# Mutational analysis of a minibinder against toxin Y4kP

A tryptophan in the C-terminal tail of toxin Y4kP from Terasakiella marked one end of the binding site, which also took in the target's N-terminal strand and the faces of two helices. All structures and binding outcomes reported here were computed, and none was measured.

Target sequence: MQIIWLSSAQNDLRLIRDYIFTENPQAAKKVALRLLDKTKMLADMPEMGRSGRVNGTKELVFQDIPFIVVYQLTTEHIEVLRILHTSQKWPDEF

Starting binder sequence: QEEEEEEDDSAWVRRLLRERGFTPGHSPEIPPALEALGAQRAAFFRYMKLRGQDSPEARRAKREAREEYERARELYERLRRAQ

Predicted complex (target, then binder):
Amino acid sequence: MQIIWLSSAQNDLRLIRDYIFTENPQAAKKVALRLLDKTKMLADMPEMGRSGRVNGTKELVFQDIPFIVVYQLTTEHIEVLRILHTSQKWPDEF
Amino acid sequence: QEEEEEEDDSAWVRRLLRERGFTPGHSPEIPPALEALGAQRAAFFRYMKLRGQDSPEARRAKREAREEYERARELYERLRRAQ
């Protein structure tokens, strides 16, 4: 089953790389590859994600990185919609 | 973004995705609640990129990012409840 990354998810991946890169360039690459590797499993197991917080979506959850991949399953393909950080608290600094 | 000066940001991501067997798409629409979450995240990342900067321009940009973050969060909560 084909997996299509929408522009929104492509932009999220870029932002995540940029954000992590300032702290640890090697970690940025590892996180990106981890996201892609598990997302690739959807081609064989499109129903593996949990029901998403937004109706009509599913969420692919990771135990080892703080991200969730939000996707939608159509009759013909899988659309990756967004990548969310599981814990994004606004910093107290201002 | 330094890594992207030789390639457009979109070109880099699209190339990476294709190398891993994915198809970069161009669909213009996603559920509005997910758009709100995206705006919230973008504001968060804009603020974080400016941490440590203290010019009047940076302070203004950080305030604007915080305000956008809060607006997007409130919009998401409203849209989620409406479903």

In the 83-residue starting binder, helix 1 lay against target Gln10, Arg14 and Leu36, and the following loop paired with the backbone of target Ile3 and Trp5. Helix 2 ran past target Val54, Leu84 and Tyr19, and joined helix 3 in packing around target Trp90. Each mutant was made from the current lead, initially this design, and compared with it.

## 1. L16V/R51A

L16V/R51A yielded a binder predicted to grip the target about as firmly as the starting design, which remained the lead. Valine preserved the contact of Leu16 with target Leu36. Ala51 gave up a salt bridge to target Glu93, suggesting that this ion pair contributed little.

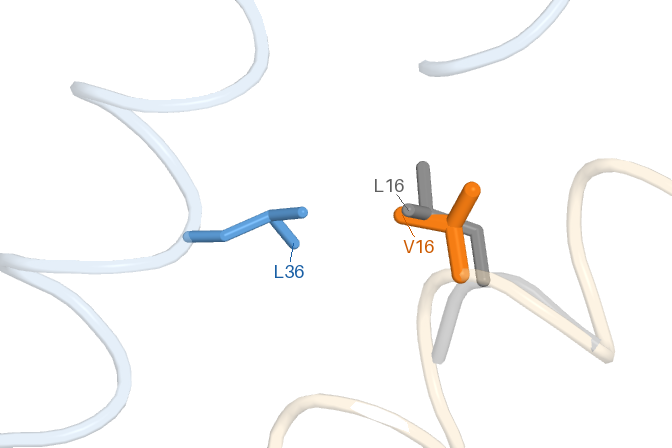
L16V beside target Leu36, with the old side chain in gray, the new one in orange and the target in blue. Here and below, any dashes link polar atoms that lie close in one sampled model; a bond that most other predictions lack is treated as absent in the text.

## 2. V13A/F22L

The V13A/F22L mutant was expected to bind more strongly and became the current lead. Ala13 kept target Gln10 but left Arg14, while Leu22 retained target Ile3, Trp5, Leu36 and Lys40, losing Thr39. Binder Trp12 gained packing against target Leu13 and Arg14. The smaller side chains may have let helix 1 settle better, although neither mutation was tested alone.

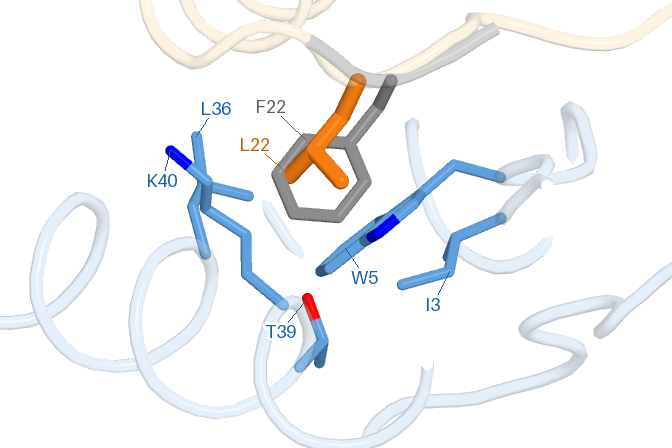
F22L among target Ile3, Trp5, Leu36, Thr39 and Lys40.

## 3. R20I/P24Y/E35W

The prediction was that R20I/P24Y/E35W greatly weakened binding, and it was discarded. Arg20 had lain along target Leu33 and Leu36 and paired with Asp37, whereas binder Pro24 and Glu35 had only grazed the target. The mutant could not be placed reliably, so there were no new contacts to explain the loss.

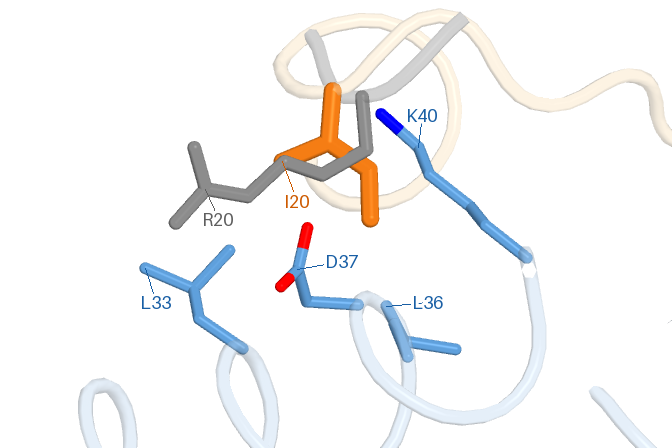
R20I with target Leu33, Leu36, Asp37 and Lys40.

## 4. R41N

R41N gave a binder modelled to hold the target more firmly, and it was carried forward. In helix 2, Arg41 had sat near the like charge of target Arg53. Asn41 kept the packing against target Leu84 and the hydrogen bond to the His85 backbone, and added one to the Ile83 backbone. The gain probably came from relieving repulsion with a compact polar group suited to the exposed main chain.

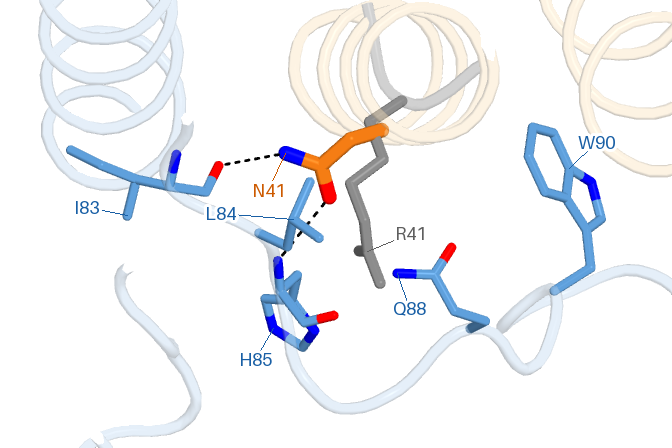
R41N with target Ile83, Leu84, His85, Gln88 and Trp90.

## 5. S10L/H26P/G52R

The S10L/H26P/G52R mutant showed predicted binding on par with the current lead and was not retained. Leu10 reached target Ser7, Gln10 and Asn11, Pro26 replaced the histidine's hydrogen bond to target Ser7 with one between backbones, and Arg52 paired with target Glu23. Loss of the salt bridge from binder Asp9 to target Arg17 may have offset these additions.

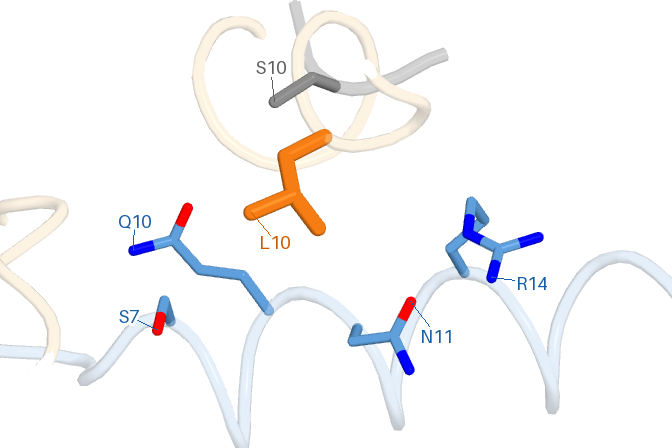
S10L with target Ser7, Gln10, Asn11 and Arg14.

## 6. P28V/I30L

The calculations suggested that P28V/I30L strengthened binding, and both loop mutations were kept. Pro28 had made no lasting contact, whereas Val28 rested on target Leu6. Leu30 touched target Leu81 as well as Arg82. Together they plausibly buried more of the nonpolar surface on the target's strands.

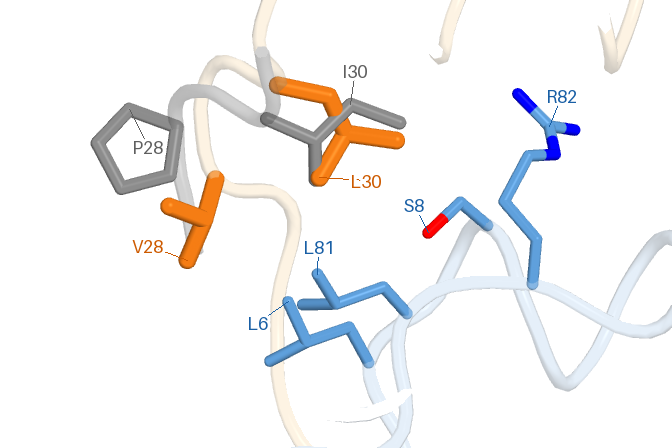
P28V/I30L with target Leu6, Ser8, Leu81 and Arg82.

## 7. G25I/F45V

G25I/F45V produced a binder predicted to grip less firmly than the current lead, and it was dropped. Ile25 added packing against target Ile4 and Leu6, but Val45 lost the phenylalanine's contacts with target Ile16, Phe67 and His85. Binder Pro31 and Leu34 also left target Val54. An underfilled pocket, a displaced loop or both could have been responsible.

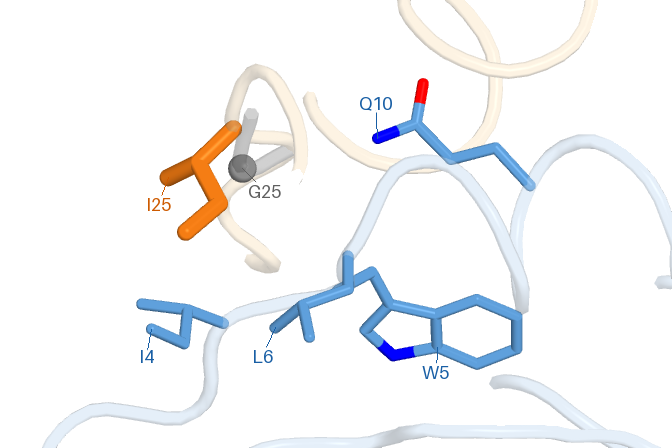
G25I with target Ile4, Trp5, Leu6 and Gln10.

## 8. R14T

The R14T mutant was expected to bind about as well as the current lead, which stood. Arginine and threonine at this helix 1 position both merely brushed target Gln10, consistent with a peripheral role.

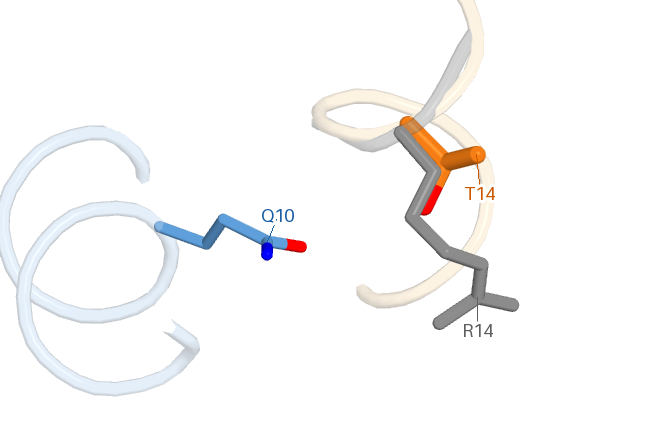
Binder mutation R14T near target Gln10.

## 9. V28I/N41E

By prediction, V28I/N41E left binding essentially unchanged, and it was not adopted. Ile28 still covered target Leu6. Glu41 kept target Leu84 and the hydrogen bond to the His85 backbone but lost the bond to Ile83, which therefore seemed dispensable in this combination.

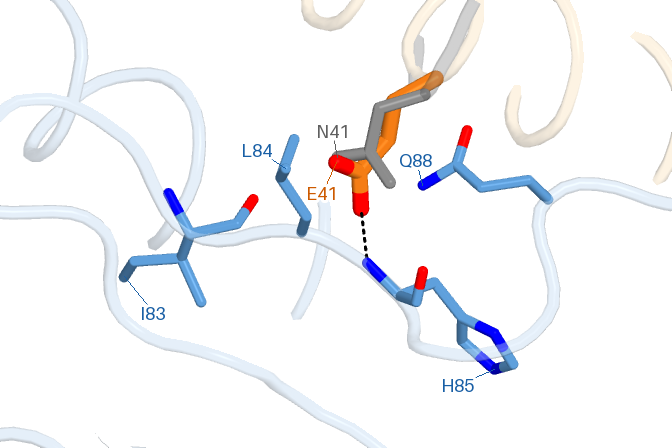
N41E with target Ile83, Leu84, His85 and Gln88.

## 10. S10L/R20N/K49R

S10L/R20N/K49R yielded a binder with much the same computed grip as the current lead, and it was set aside. Leu10 met target Gln10 and Asn11, and Arg49 formed a salt bridge with target Asp18. Meanwhile, binder positions 20 and 9 lost their bridges to target Asp37 and Arg17, respectively. These changes either cancelled or each mattered little.

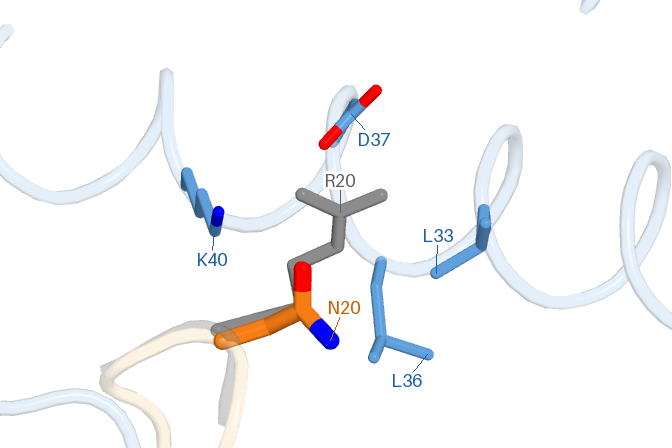
R20N with target Leu33, Leu36, Asp37 and Lys40.

## 11. L17K/H26L/Q83D

The L17K/H26L/Q83D mutant showed far weaker predicted binding and was rejected. Leu17 had nestled against target Trp5, Gln10 and Leu36, but Lys17 found no stable partner. Leu26 only skimmed the target, and Asp83 still hydrogen-bonded to target Asn55. Placing a charge at a largely nonpolar anchor of helix 1 was the likeliest cause, although it was not isolated.

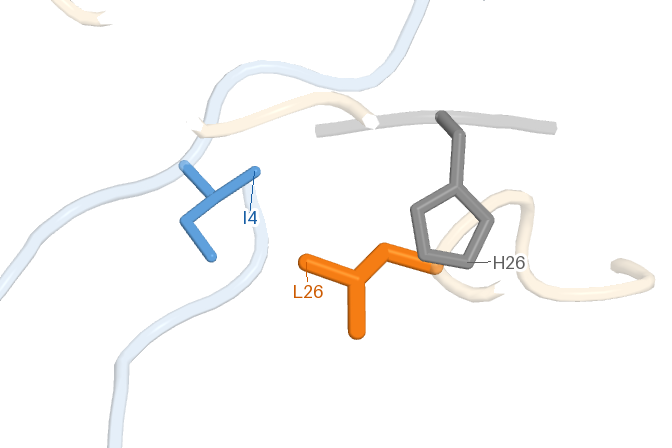
H26L near target Ile4, with the old binder superimposed on the new pose.

## 12. H26P/F45L/K49R

Modelling indicated that H26P/F45L/K49R strengthened binding, and this mutant became the current lead. Pro26 made a main-chain hydrogen bond with target Ser7. Leu45 lost target Phe67 but kept Leu15, Ile16, Tyr19 and His85. Where Lys49 had hardly reached the target, Arg49 lay against its Asp18 and Thr22 and formed a salt bridge with the aspartate. H26P and K49R had each appeared in neutral combinations, so the gain could be assigned only to the set.

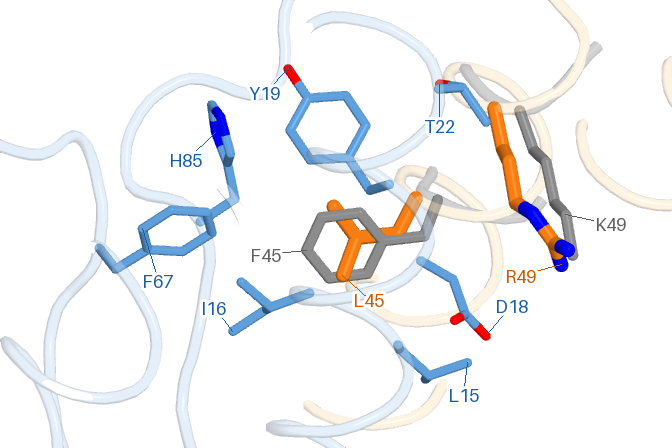
F45L/K49R with target Leu15, Ile16, Asp18, Tyr19, Thr22, Phe67 and His85.

## 13. D9A/A43G

D9A/A43G gave a binder predicted to hold on about as firmly as the current lead, which was kept. Ala9 still touched target Arg14 but shed both an attraction to target Arg17 and a repulsion from target Asp18, perhaps an even trade. Position 43 remained at the fringe of target Trp90.

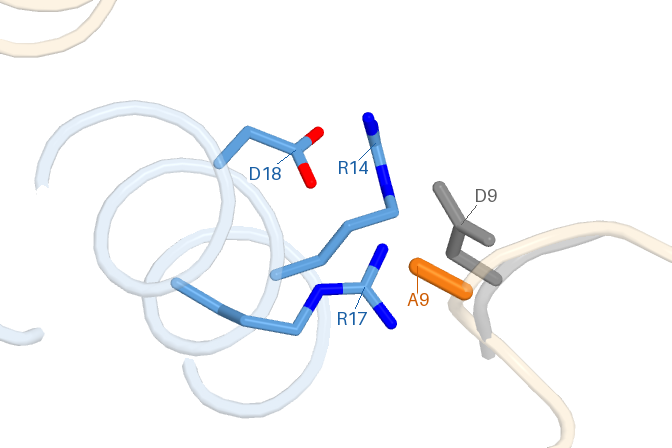
D9A with target Arg14, Arg17 and Asp18.

## 14. W12F/R51E

The W12F/R51E mutant was expected to bind more weakly and was not carried forward. Trp12 had spanned target Leu13, Arg14, Arg17 and Ala32, of which phenylalanine reached only Leu13 and Arg17. Glu51 gained a contact with target Pro91. The smaller ring offered the simplest explanation, though the charge reversal could also have contributed.

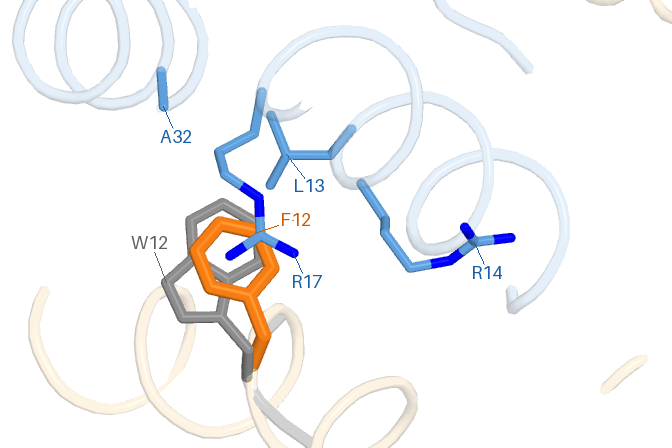
W12F with target Leu13, Arg14, Arg17 and Ala32.

## 15. F44S/L45E

The prediction was that F44S/L45E severely weakened binding, and the current lead stood. Ser44 kept target Trp90 but lost His85, and Glu45 scarcely engaged the pocket formed by target Leu15, Ile16, Tyr19 and His85. Helix 2 thus lost adjacent hydrophobic side chains, and the cost of burying a carboxylate probably kept the glutamate from packing.

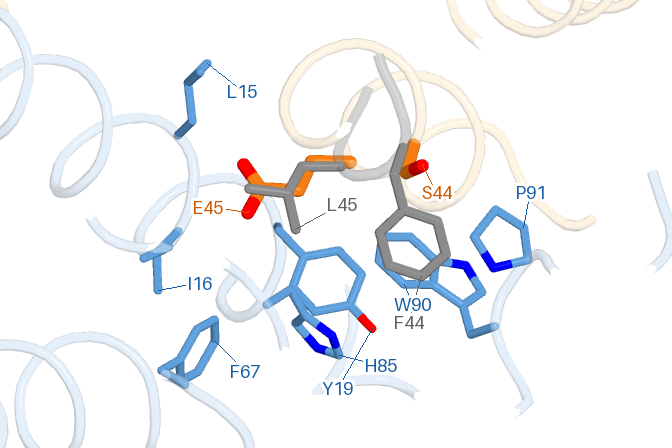
F44S/L45E with target Leu15, Ile16, Tyr19, Phe67, His85, Trp90 and Pro91.

## 16. E4G/R20N/A42S

E4G/R20N/A42S produced a binder whose modelled grip roughly matched that of the current lead, and it was not retained. Position 4 made no persistent contact, and position 42 stayed marginal. Asn20 lost target Leu33 and Asp37 but preserved the packing against Leu36 and the backbone hydrogen bond to Lys40.

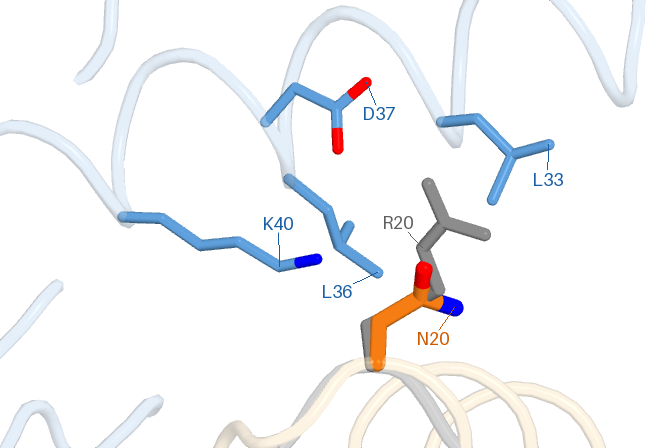
R20N beside target Leu33, Leu36, Asp37 and Lys40.

## 17. R20N

The R20N single mutant showed predicted binding on par with the current lead, so arginine stayed. Asn20 again gave up target Leu33 and Asp37, here adding packing and a side-chain hydrogen bond to target Lys40. This isolated change indicated that the salt bridge was replaceable.

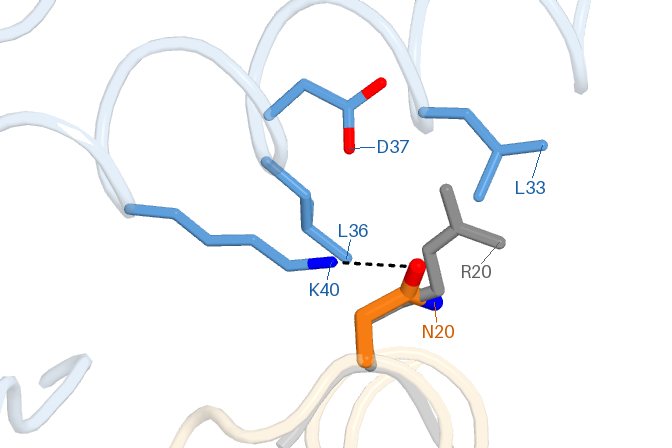
R20N and the neighboring target residues Leu33, Leu36, Asp37 and Lys40.

## 18. T23S/G25S/L30Y

The calculations suggested that T23S/G25S/L30Y greatly weakened binding, and it was discarded. Ser23 reproduced the threonine's contacts, Ser25 took over backbone pairing with target Ser7 from binder Pro26, and Tyr30 added target Leu6 and Ser8. Farther away, Leu45 lost target Ile16 and Arg49 lost its bridge to target Asp18. Added bulk in the loop may have shifted helix 2, but the contacts did not readily explain so large a loss.

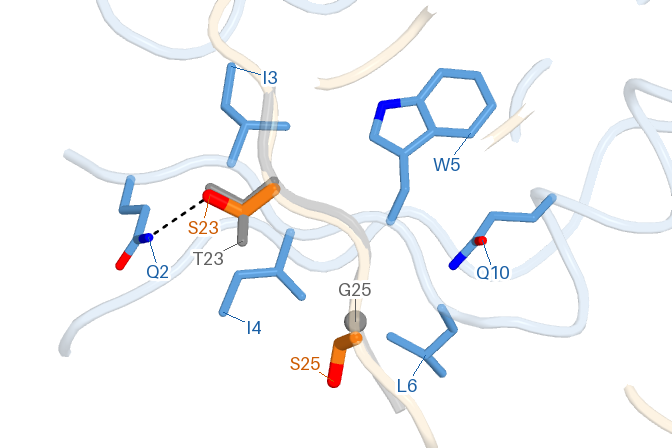
T23S/G25S with target Gln2, Ile3, Ile4, Trp5, Leu6 and Gln10.

## 19. D9E/N41W

D9E/N41W yielded a binder predicted to grip less firmly than the current lead, and it was dropped. Glu9 added a salt bridge to target Arg14. Trp41 leaned on target Phe67 and His85 but forfeited the hydrogen bonds to the Ile83 and His85 backbone. Binder Phe44 and Leu45 both lost target His85, suggesting that the indole crowded its neighbors.

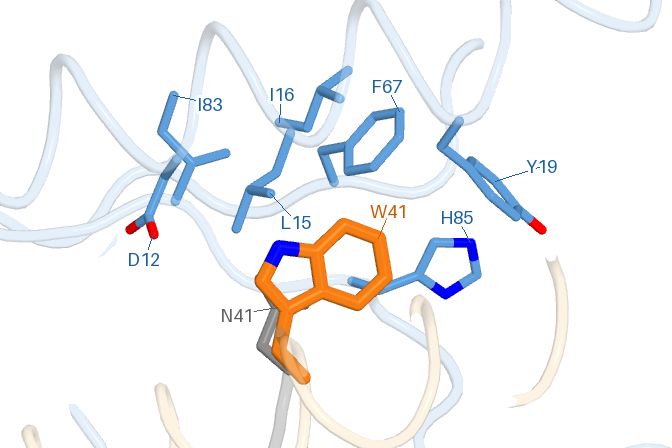
N41W with target Asp12, Leu15, Ile16, Tyr19, Phe67, Ile83 and His85.

## Final design and target preferences

The best design was mutant 12, which carried V13A/F22L/H26P/P28V/I30L/R41N/F45L/K49R. It was predicted to bind far better than the starting design, through a confidently modelled interface.

Final binder sequence: QEEEEEEDDSAWARRLLRERGLTPGPSVELPPALEALGAQNAAFLRYMRLRGQDSPEARRAKREAREEYERARELYERLRRAQ

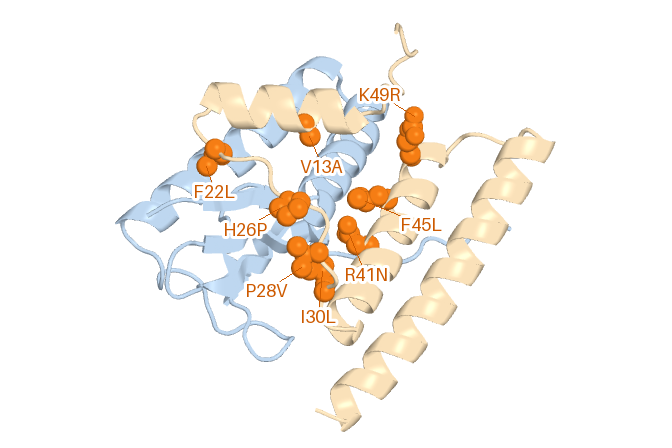
The final complex, with the target in pale blue, the binder in pale orange and side chains that differ from the start as orange spheres.

The predictions favored hydrophobic anchors spread along the binder. In and just after helix 1, these were a large aromatic at position 12 against target Leu13 and Arg17, and leucines at 17 and 22 around target Leu36. In the loop, the backbones of Thr23, Gly25 and Pro26 paired with the target's N-terminal strand, and aliphatic residues at 28 and 30 covered target Leu6 and Leu81.

In helix 2, the predictions favored a modest polar side chain without positive charge at position 41, the only site where a gain was traced to a single mutation. Leucine or phenylalanine at 45 suited the pocket beside target Tyr19. Binder Leu34 covered target Val54 and Val70, and binder Phe44, Tyr47, Arg66 and Tyr69 surrounded target Trp90, although of these only Phe44 was varied.

The predictions disfavored combinations that placed charge at 17 or 45, shrank the aromatics at 12 or 44, enlarged Gly25, or put bulky rings at 30 or 41. Exchanging salt bridges at the rim generally made little difference, so the favored binder was one that kept its nonpolar packing and backbone hydrogen bonds intact.